# A nanobody at the surface of gluconokinase

The starting design is a 119-residue nanobody that sits across helices and a neighboring strand of gluconokinase from Cyanophyceae. All structures and binding effects described here are predicted; none has been measured.

Target sequence: MIIIVLGVAGSGKSTIAKALADANHCQYIDADDFHSDANKAKISEGKPLTDEDRRPWLETLHALIRHWLDTNQTTVLACSALKYRYRLALSDNDPAVKFVYLKGSYALIAKRLRERQAHFAKVDLLKSQFETLEEPTPDEAIQIDIDIETDVDSIVRDINAAI

Starting nanobody: EVQLVESGGGVVQPGRSLRLSCAASGFLYEVIVESWVRQAPGKGLEWIGDIVLPRKESYNPSLKSLVTISRDDSTNTLYLQMNSLRAEDTAIYYCAKLYRDDDEVKELWGKGTLVTVSS

Computed backbone of the complex, before any changes:
Amino acid sequence: MIIIVLGVAGSGKSTIAKALADANHCQYIDADDFHSDANKAKISEGKPLTDEDRRPWLETLHALIRHWLDTNQTTVLACSALKYRYRLALSDNDPAVKFVYLKGSYALIAKRLRERQAHFAKVDLLKSQFETLEEPTPDEAIQIDIDIETDVDSIVRDINAAI
Amino acid sequence: EVQLVESGGGVVQPGRSLRLSCAASGFLYEVIVESWVRQAPGKGLEWIGDIVLPRKESYNPSLKSLVTISRDDSTNTLYLQMNSLRAEDTAIYYCAKLYRDDDEVKELWGKGTLVTVSS
């Protein structure tokens, strides 16, 4: 089983994904580790990636997901996956791939970023991500409202009950 | 046409250690996963472990304490170190690589090397 934790920057994807992986005694993977150096440079500068920039990255992630399924390696993947076509490219509609959506308001997430002394470019990236976001429906993803629930252990318990 | 060649197999006594090597006959661009897999007599394929670039190692939980996967980037050689070998470790050992070729992800397998653990 592959569990993909998605949301905008600052939604807590890495924190929740790591905690979920620990709770399930399985590996945690950050999808951004598989970007090209060129893409990583764009991301660090706050520049948006194009669909062509993402294509080889999504193909690599899909092949990894297939590999982990074929080898019975339960994996929690932190990946923004903000558009439906990105999510489809990752899952290929395989029911063994589960999505978890960390839903948060712009106001909450912007506040979190400011409290971490986030650079001005990070705020611009957040706005761009909300503009890009095609929210998964409850049929597509387990919904976690981080405006309501902020306790990591409670979130992990709710995810595990729903997968 | 690139080929993977495993080496270092043979007959070894129980309790001993053995290191297997996997070398490519040419260059593979954009390697994603490098794996070791084995097949004992009369059994299916058993995944031993892999390296997912950039260098995340994963192991079959039942073998984790007995094996180590490593690579030498200068020779582009993948290794499998096996310790405290047992009779049940008798198998053909394969290396495999998942890699990107143009717009397609492909899988390449070696022909395997036989390890026999016998008194």

Numbering is sequential along each chain, without an antibody scheme. Of the three binding loops, CDR1 rests on the target helix carrying Thr60, Leu64 and His67. CDR2 reaches target Phe34 and the strand around Ile29, while CDR3 follows the target from Arg55 to Ala63. Framework Trp47 lies against target Thr71 and Gln73. Each step modifies the best design so far and is judged against it.

## The loops over the helices and strand

The first step is Leu98Tyr, replacing a CDR3 leucine that rests on target Ala63. Our calculations indicate that it disfavors complex formation, and leucine stays. Tyrosine gives up that contact and only grazes target His67, suggesting that its long, rigid ring fits poorly against the helix.

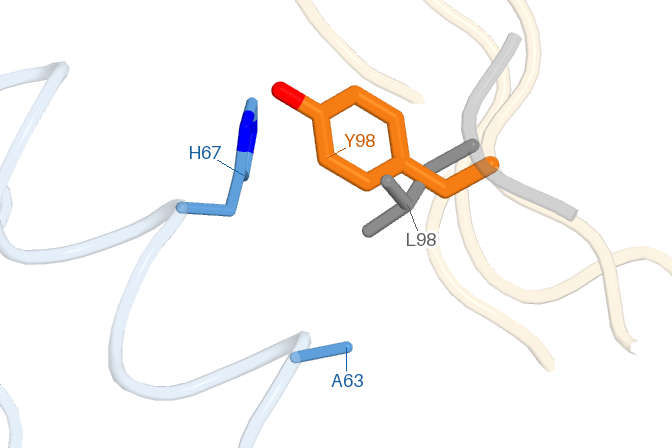
Leu98Tyr beside target Ala63 and His67, with the old side chain gray, the new one orange and target residues blue. Dashes in these pictures mark polar contacts in a single prediction; only those that persist from model to model count as bonds in the text.

Next comes Val33His/Asp50Ser/Val52Phe/Lys56Phe. Binder Val33 touches target His67, Asp50 hydrogen-bonds to target His67 and Gln73, Val52 meets target Phe34 and Leu64, and Lys56 lies on target Ile29. The modelled complex is likely about as tight as before, so the set is not kept. His33 moves to target Leu64, both phenylalanines meet target Ile29, and Ser50 loses the hydrogen bonds. Binder Ser35 gains one to target His67, so gains may offset losses.

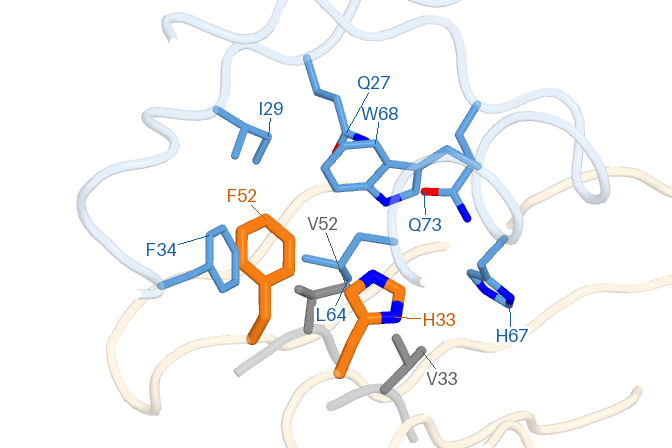
Val52Phe and Val33His with target Gln27, Ile29, Phe34, Leu64, His67, Trp68 and Gln73.

Asp103Tyr/Val105Arg replaces an aspartate salt-bridged to target Arg55 and a valine touching target Ala63. Carrying both, the computed complex appears less stable, and they are dropped. Arg105 pairs with target Asp70, but Tyr103 finds no lasting partner, and binder Arg100 loses its hydrogen bond to the backbone of target Pro56. The new salt bridge apparently cannot repay these costs.

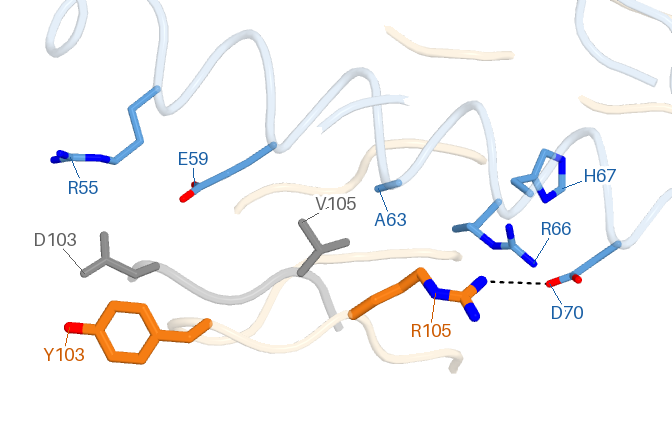
Val105Arg and Asp103Tyr with target Arg55, Glu59, Ala63, Arg66, His67 and Asp70.

Arg100Glu changes that arginine itself, which lies against target Pro56, hydrogen-bonds to its backbone and to target Thr60, and forms a salt bridge with target Glu59. Our calculations indicate that this strongly disfavors complex formation, and arginine stays. The variant cannot be placed reliably on the target. Glutamate is shorter, cannot donate those hydrogen bonds and would face another negative charge, which plausibly explains the result.

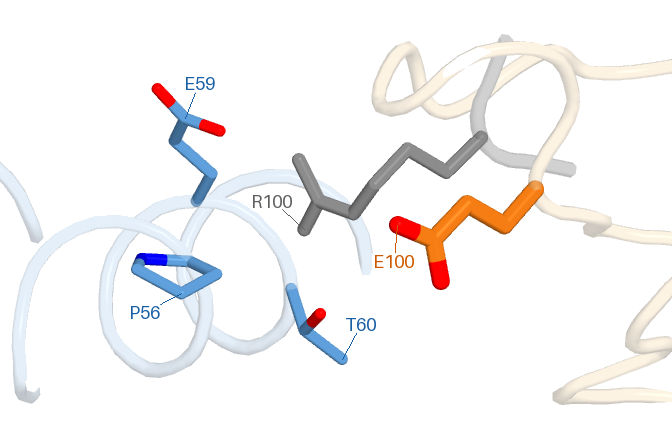
Arg100Glu with target Pro56, Glu59 and Thr60.

Ile32Asn/Leu98Val alters the isoleucine covering target Thr60 and Leu64, along with the leucine on target Ala63. The predicted complex is likely much looser, and the pair is discarded. No dependable binding arrangement emerges. Removing nonpolar surface at two places may weaken the grip on the helix, though neither substitution can be blamed alone.

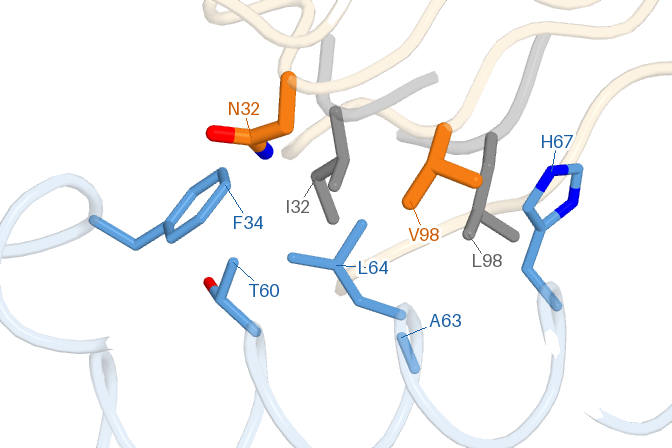
Ile32Asn and Leu98Val with target Phe34, Thr60, Ala63, Leu64 and His67.

## Around target Phe34 and the neighboring strand

In Leu53Lys/Ser58His, the outgoing leucine brushes target Phe34 and the serine hydrogen-bonds to target Gln27. The modelled complex appears less stable, so the starting design stands. Lys53 remains peripheral, His58 meets target Ile29, and the nanobody shifts. Despite new contacts elsewhere, binder Asp50 loses its bond to target His67 and binder Lys56 leaves target Ile29, so the altered seating may be the cost.

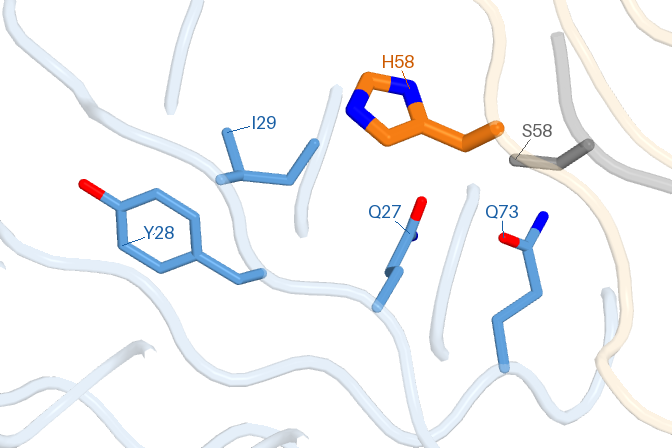
Ser58His with target Gln27, Tyr28, Ile29 and Gln73.

Ile32Tyr/Glu107Lys replaces the isoleucine on target Thr60 and Leu64 and a glutamate with no consistent partner. Our calculations indicate that the pair favors complex formation, making this the best design so far. Tyr32 spans target Phe34 and Thr60, while Lys107 just reaches target His67. Binder Leu98 gains target Leu64, and binder Ser58 bonds to target Gln73. Packing between aromatic rings is a plausible explanation, but the charge reversal may also contribute.

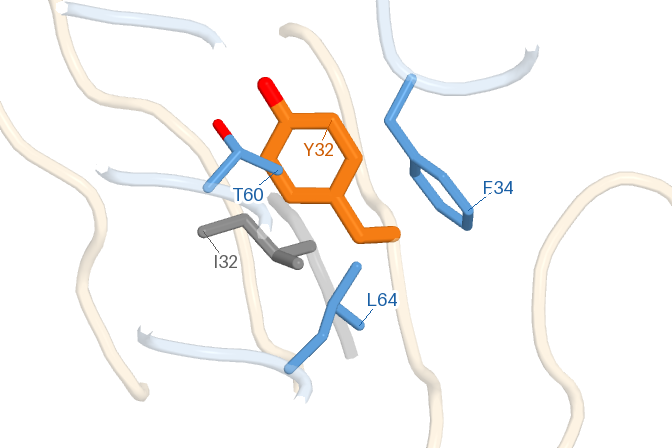
Ile32Tyr with target Phe34, Thr60 and Leu64.

Lys56Arg exchanges a lysine that now hydrogen-bonds to the backbone of target Tyr28. Predicted binding is likely no different, and lysine stays. Arginine makes the same bond, and binder Leu53 settles against target Phe34. Either long, positive donor seems able to serve this strand.

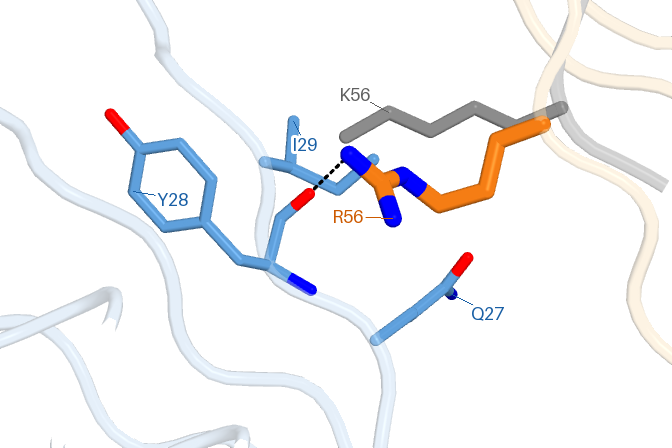
Lys56Arg with target Gln27, Tyr28 and Ile29.

Lys56Tyr/Ser58Ile/Leu98Phe/Arg100Gln replaces, respectively, the partners of target Tyr28, of Gln73, of Ala63 and Leu64, and of Pro56, Glu59 and Thr60. Carrying all four, the computed complex appears far less stable, and none is kept. Its geometry is too uncertain to assign contacts. Losing arginine's charge and reach is a reasonable suspect, given Arg100Glu, but this step does not isolate it.

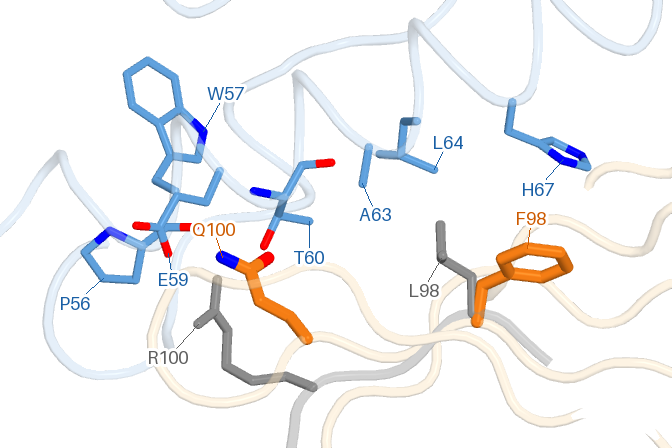
Arg100Gln and Leu98Phe, laid onto the earlier design's pose, with target Pro56, Trp57, Glu59, Thr60, Ala63, Leu64 and His67.

The next step is Val33Leu/Val52Ile/Pro54Gly/Asp103Gly. Binder Val33 rests on target His67, while Val52 now only skims target Ile29, Phe34 and Trp68. Binder Pro54 has no regular contact, and Asp103 grazes target Glu59. Our calculations indicate that the set favors complex formation, and all four carry forward. Leu33 covers target Leu64 and His67, and Ile52 sits against target Phe34. Binder Leu53 also engages target Asp33 and Phe34, and binder Val105 meets target Glu59. Slightly larger aliphatic side chains probably fill gaps; the glycines add no contacts but may let the loops settle.

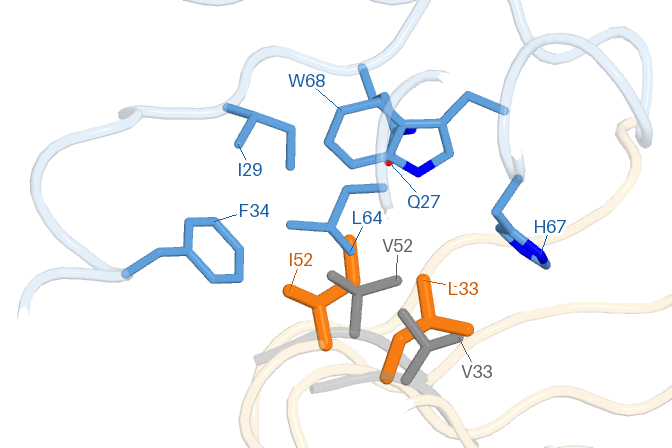
Val52Ile and Val33Leu with target Gln27, Ile29, Phe34, Leu64, His67 and Trp68.

Tyr32Met/Ile52Trp/Leu98Asn/Val105Thr changes two residues touching target Phe34, the leucine on target Ala63 and Leu64, and the valine on target Glu59. The predicted complex is likely far looser, and the set is dropped. With no trustworthy placement, contacts cannot explain why. Tryptophan might crowd the site, and asparagine might suit the nonpolar helix face poorly.

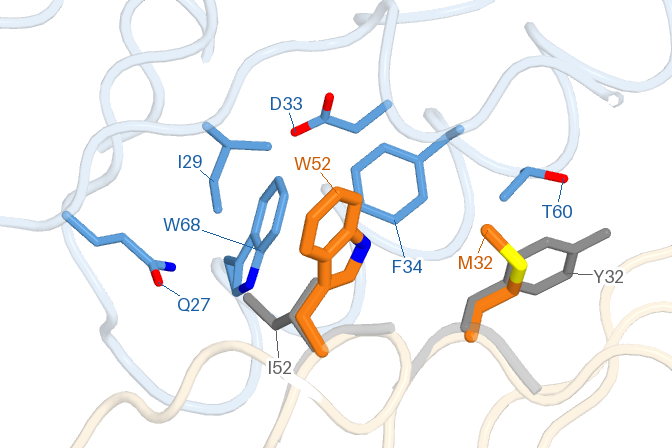
Ile52Trp and Tyr32Met, laid onto the earlier design's pose, with target Gln27, Ile29, Asp33, Phe34, Thr60 and Trp68.

## Along the target helix from Pro56 to Trp68

Gly103His adds a side chain where glycine lightly brushes target Glu59. The modelled complex appears about as stable as the best design so far, and glycine stays. Histidine makes the same glancing contact, while binder Val105 gains target Thr60. In this design, position 103 seems to lie at the margin of the interface.

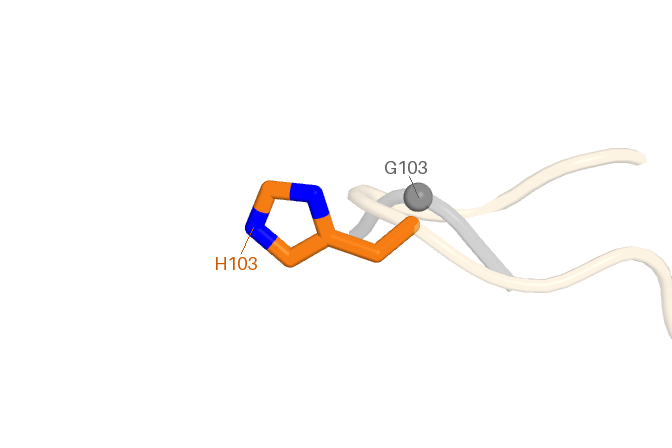
Gly103His, with no target residue near enough to be drawn.

In Tyr32Asn/Ser35Tyr/Ile52Tyr/Lys56Tyr, binder Tyr32 starts on target Phe34 and Thr60, Ser35 near target His67, and Ile52 on target Phe34, while Lys56 holds target Tyr28 and Ile29. Our calculations indicate that the set is roughly neutral toward complex formation, and it is not adopted. Asn32 keeps both contacts, so an aromatic ring is not indispensable there. Tyr35 lies against target His67, and Tyr52 hydrogen-bonds to target Gln27 and Trp68, but Tyr56 leaves the strand. Binder Arg100 trades its bond to target Pro56 and its salt bridge for a bond to the backbone of target Phe34, and binder Lys107 loses its bond to target His67. These exchanges seem to balance.

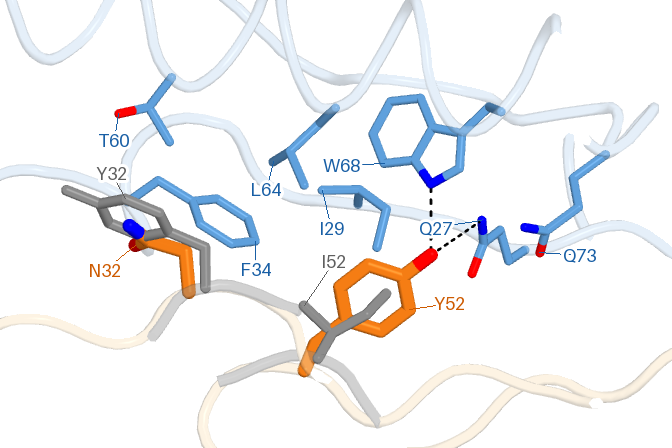
Ile52Tyr and Tyr32Asn with target Gln27, Ile29, Phe34, Thr60, Leu64, Trp68 and Gln73.

Asp50Ser/Leu98Phe/Arg100Val/Lys107His replaces the aspartate and lysine bonded to target His67, the leucine on target Ala63 and Leu64, and the arginine engaging target Pro56, Glu59 and Thr60. The computed complex is likely much looser, and the set is discarded. The nanobody shifts, with Phe98 on target Ala63 and His67, while Ser50 and Val100 scarcely reach the target and His107 has no stable contact. Stripping polar bonds from both ends of the helix probably accounts for much of the loss.

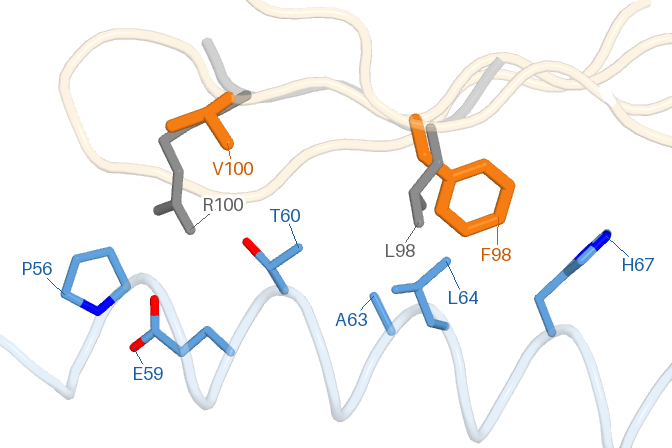
Arg100Val and Leu98Phe with target Pro56, Glu59, Thr60, Ala63, Leu64 and His67.

Leu98Ile swaps the leucine on target Ala63 and Leu64 for its isomer. Carrying it, the modelled complex appears more stable, and the substitution is kept. Ile98 retains both contacts and adds target His67. Since size and nonpolar character hardly change, branching closer to the backbone probably gives a better match to the helix surface.

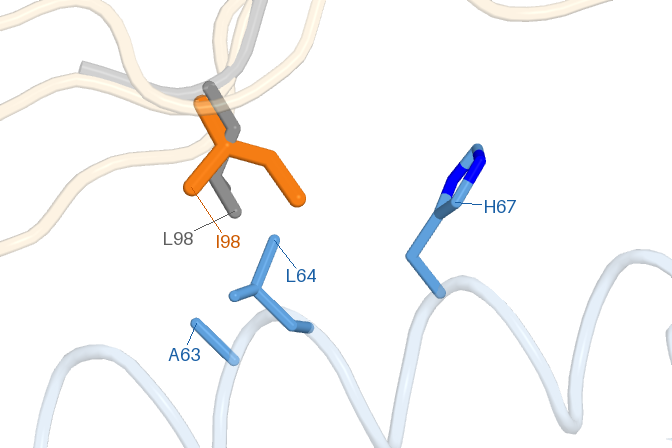
Leu98Ile with target Ala63, Leu64 and His67.

## The interface as a whole

The best design overall carries Ile32Tyr/Val33Leu/Val52Ile/Pro54Gly/Leu98Ile/Asp103Gly/Glu107Lys. It is predicted to bind far better than the starting design, and its interface is modelled with confidence.

Final nanobody: EVQLVESGGGVVQPGRSLRLSCAASGFLYEVYLESWVRQAPGKGLEWIGDIILGRKESYNPSLKSLVTISRDDSTNTLYLQMNSLRAEDTAIYYCAKIYRDDGEVKKLWGKGTLVTVSS

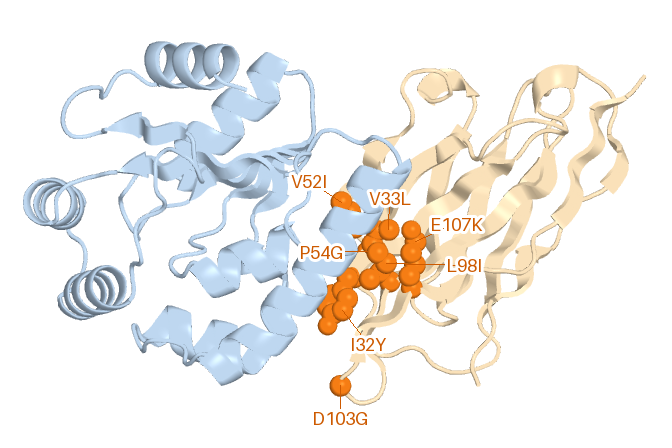
The whole final complex, with the target pale blue, the binder pale orange and side chains that differ from the start as orange spheres.

The predictions favor a close-fitting nonpolar center over target Phe34, Ala63 and Leu64, supplied by binder Tyr32, Leu33, Ile52, Leu53 and Ile98, with Trp47 packing at the edge. Among the retained substitutions, only Leu98Ile shows its benefit in isolation.

Around that center, they favor polar anchors. Binder Arg100 engages target Pro56, Glu59 and Thr60, while binder Asp50 and Lys107 hydrogen-bond to target His67. Lysine or arginine at binder position 56 serves the backbone of target Tyr28, and binder Arg55 pairs with target Asp33.

The predictions argue against replacing binder Arg100, since every variant lacking it fares far worse. Aromatic, polar or smaller residues at binder position 98 also appear only in poorer designs, though mostly alongside other substitutions. There is more latitude at position 103, which accepts glycine or histidine, and at position 52, where phenylalanine and tyrosine are tolerated in combinations but bring no net predicted gain.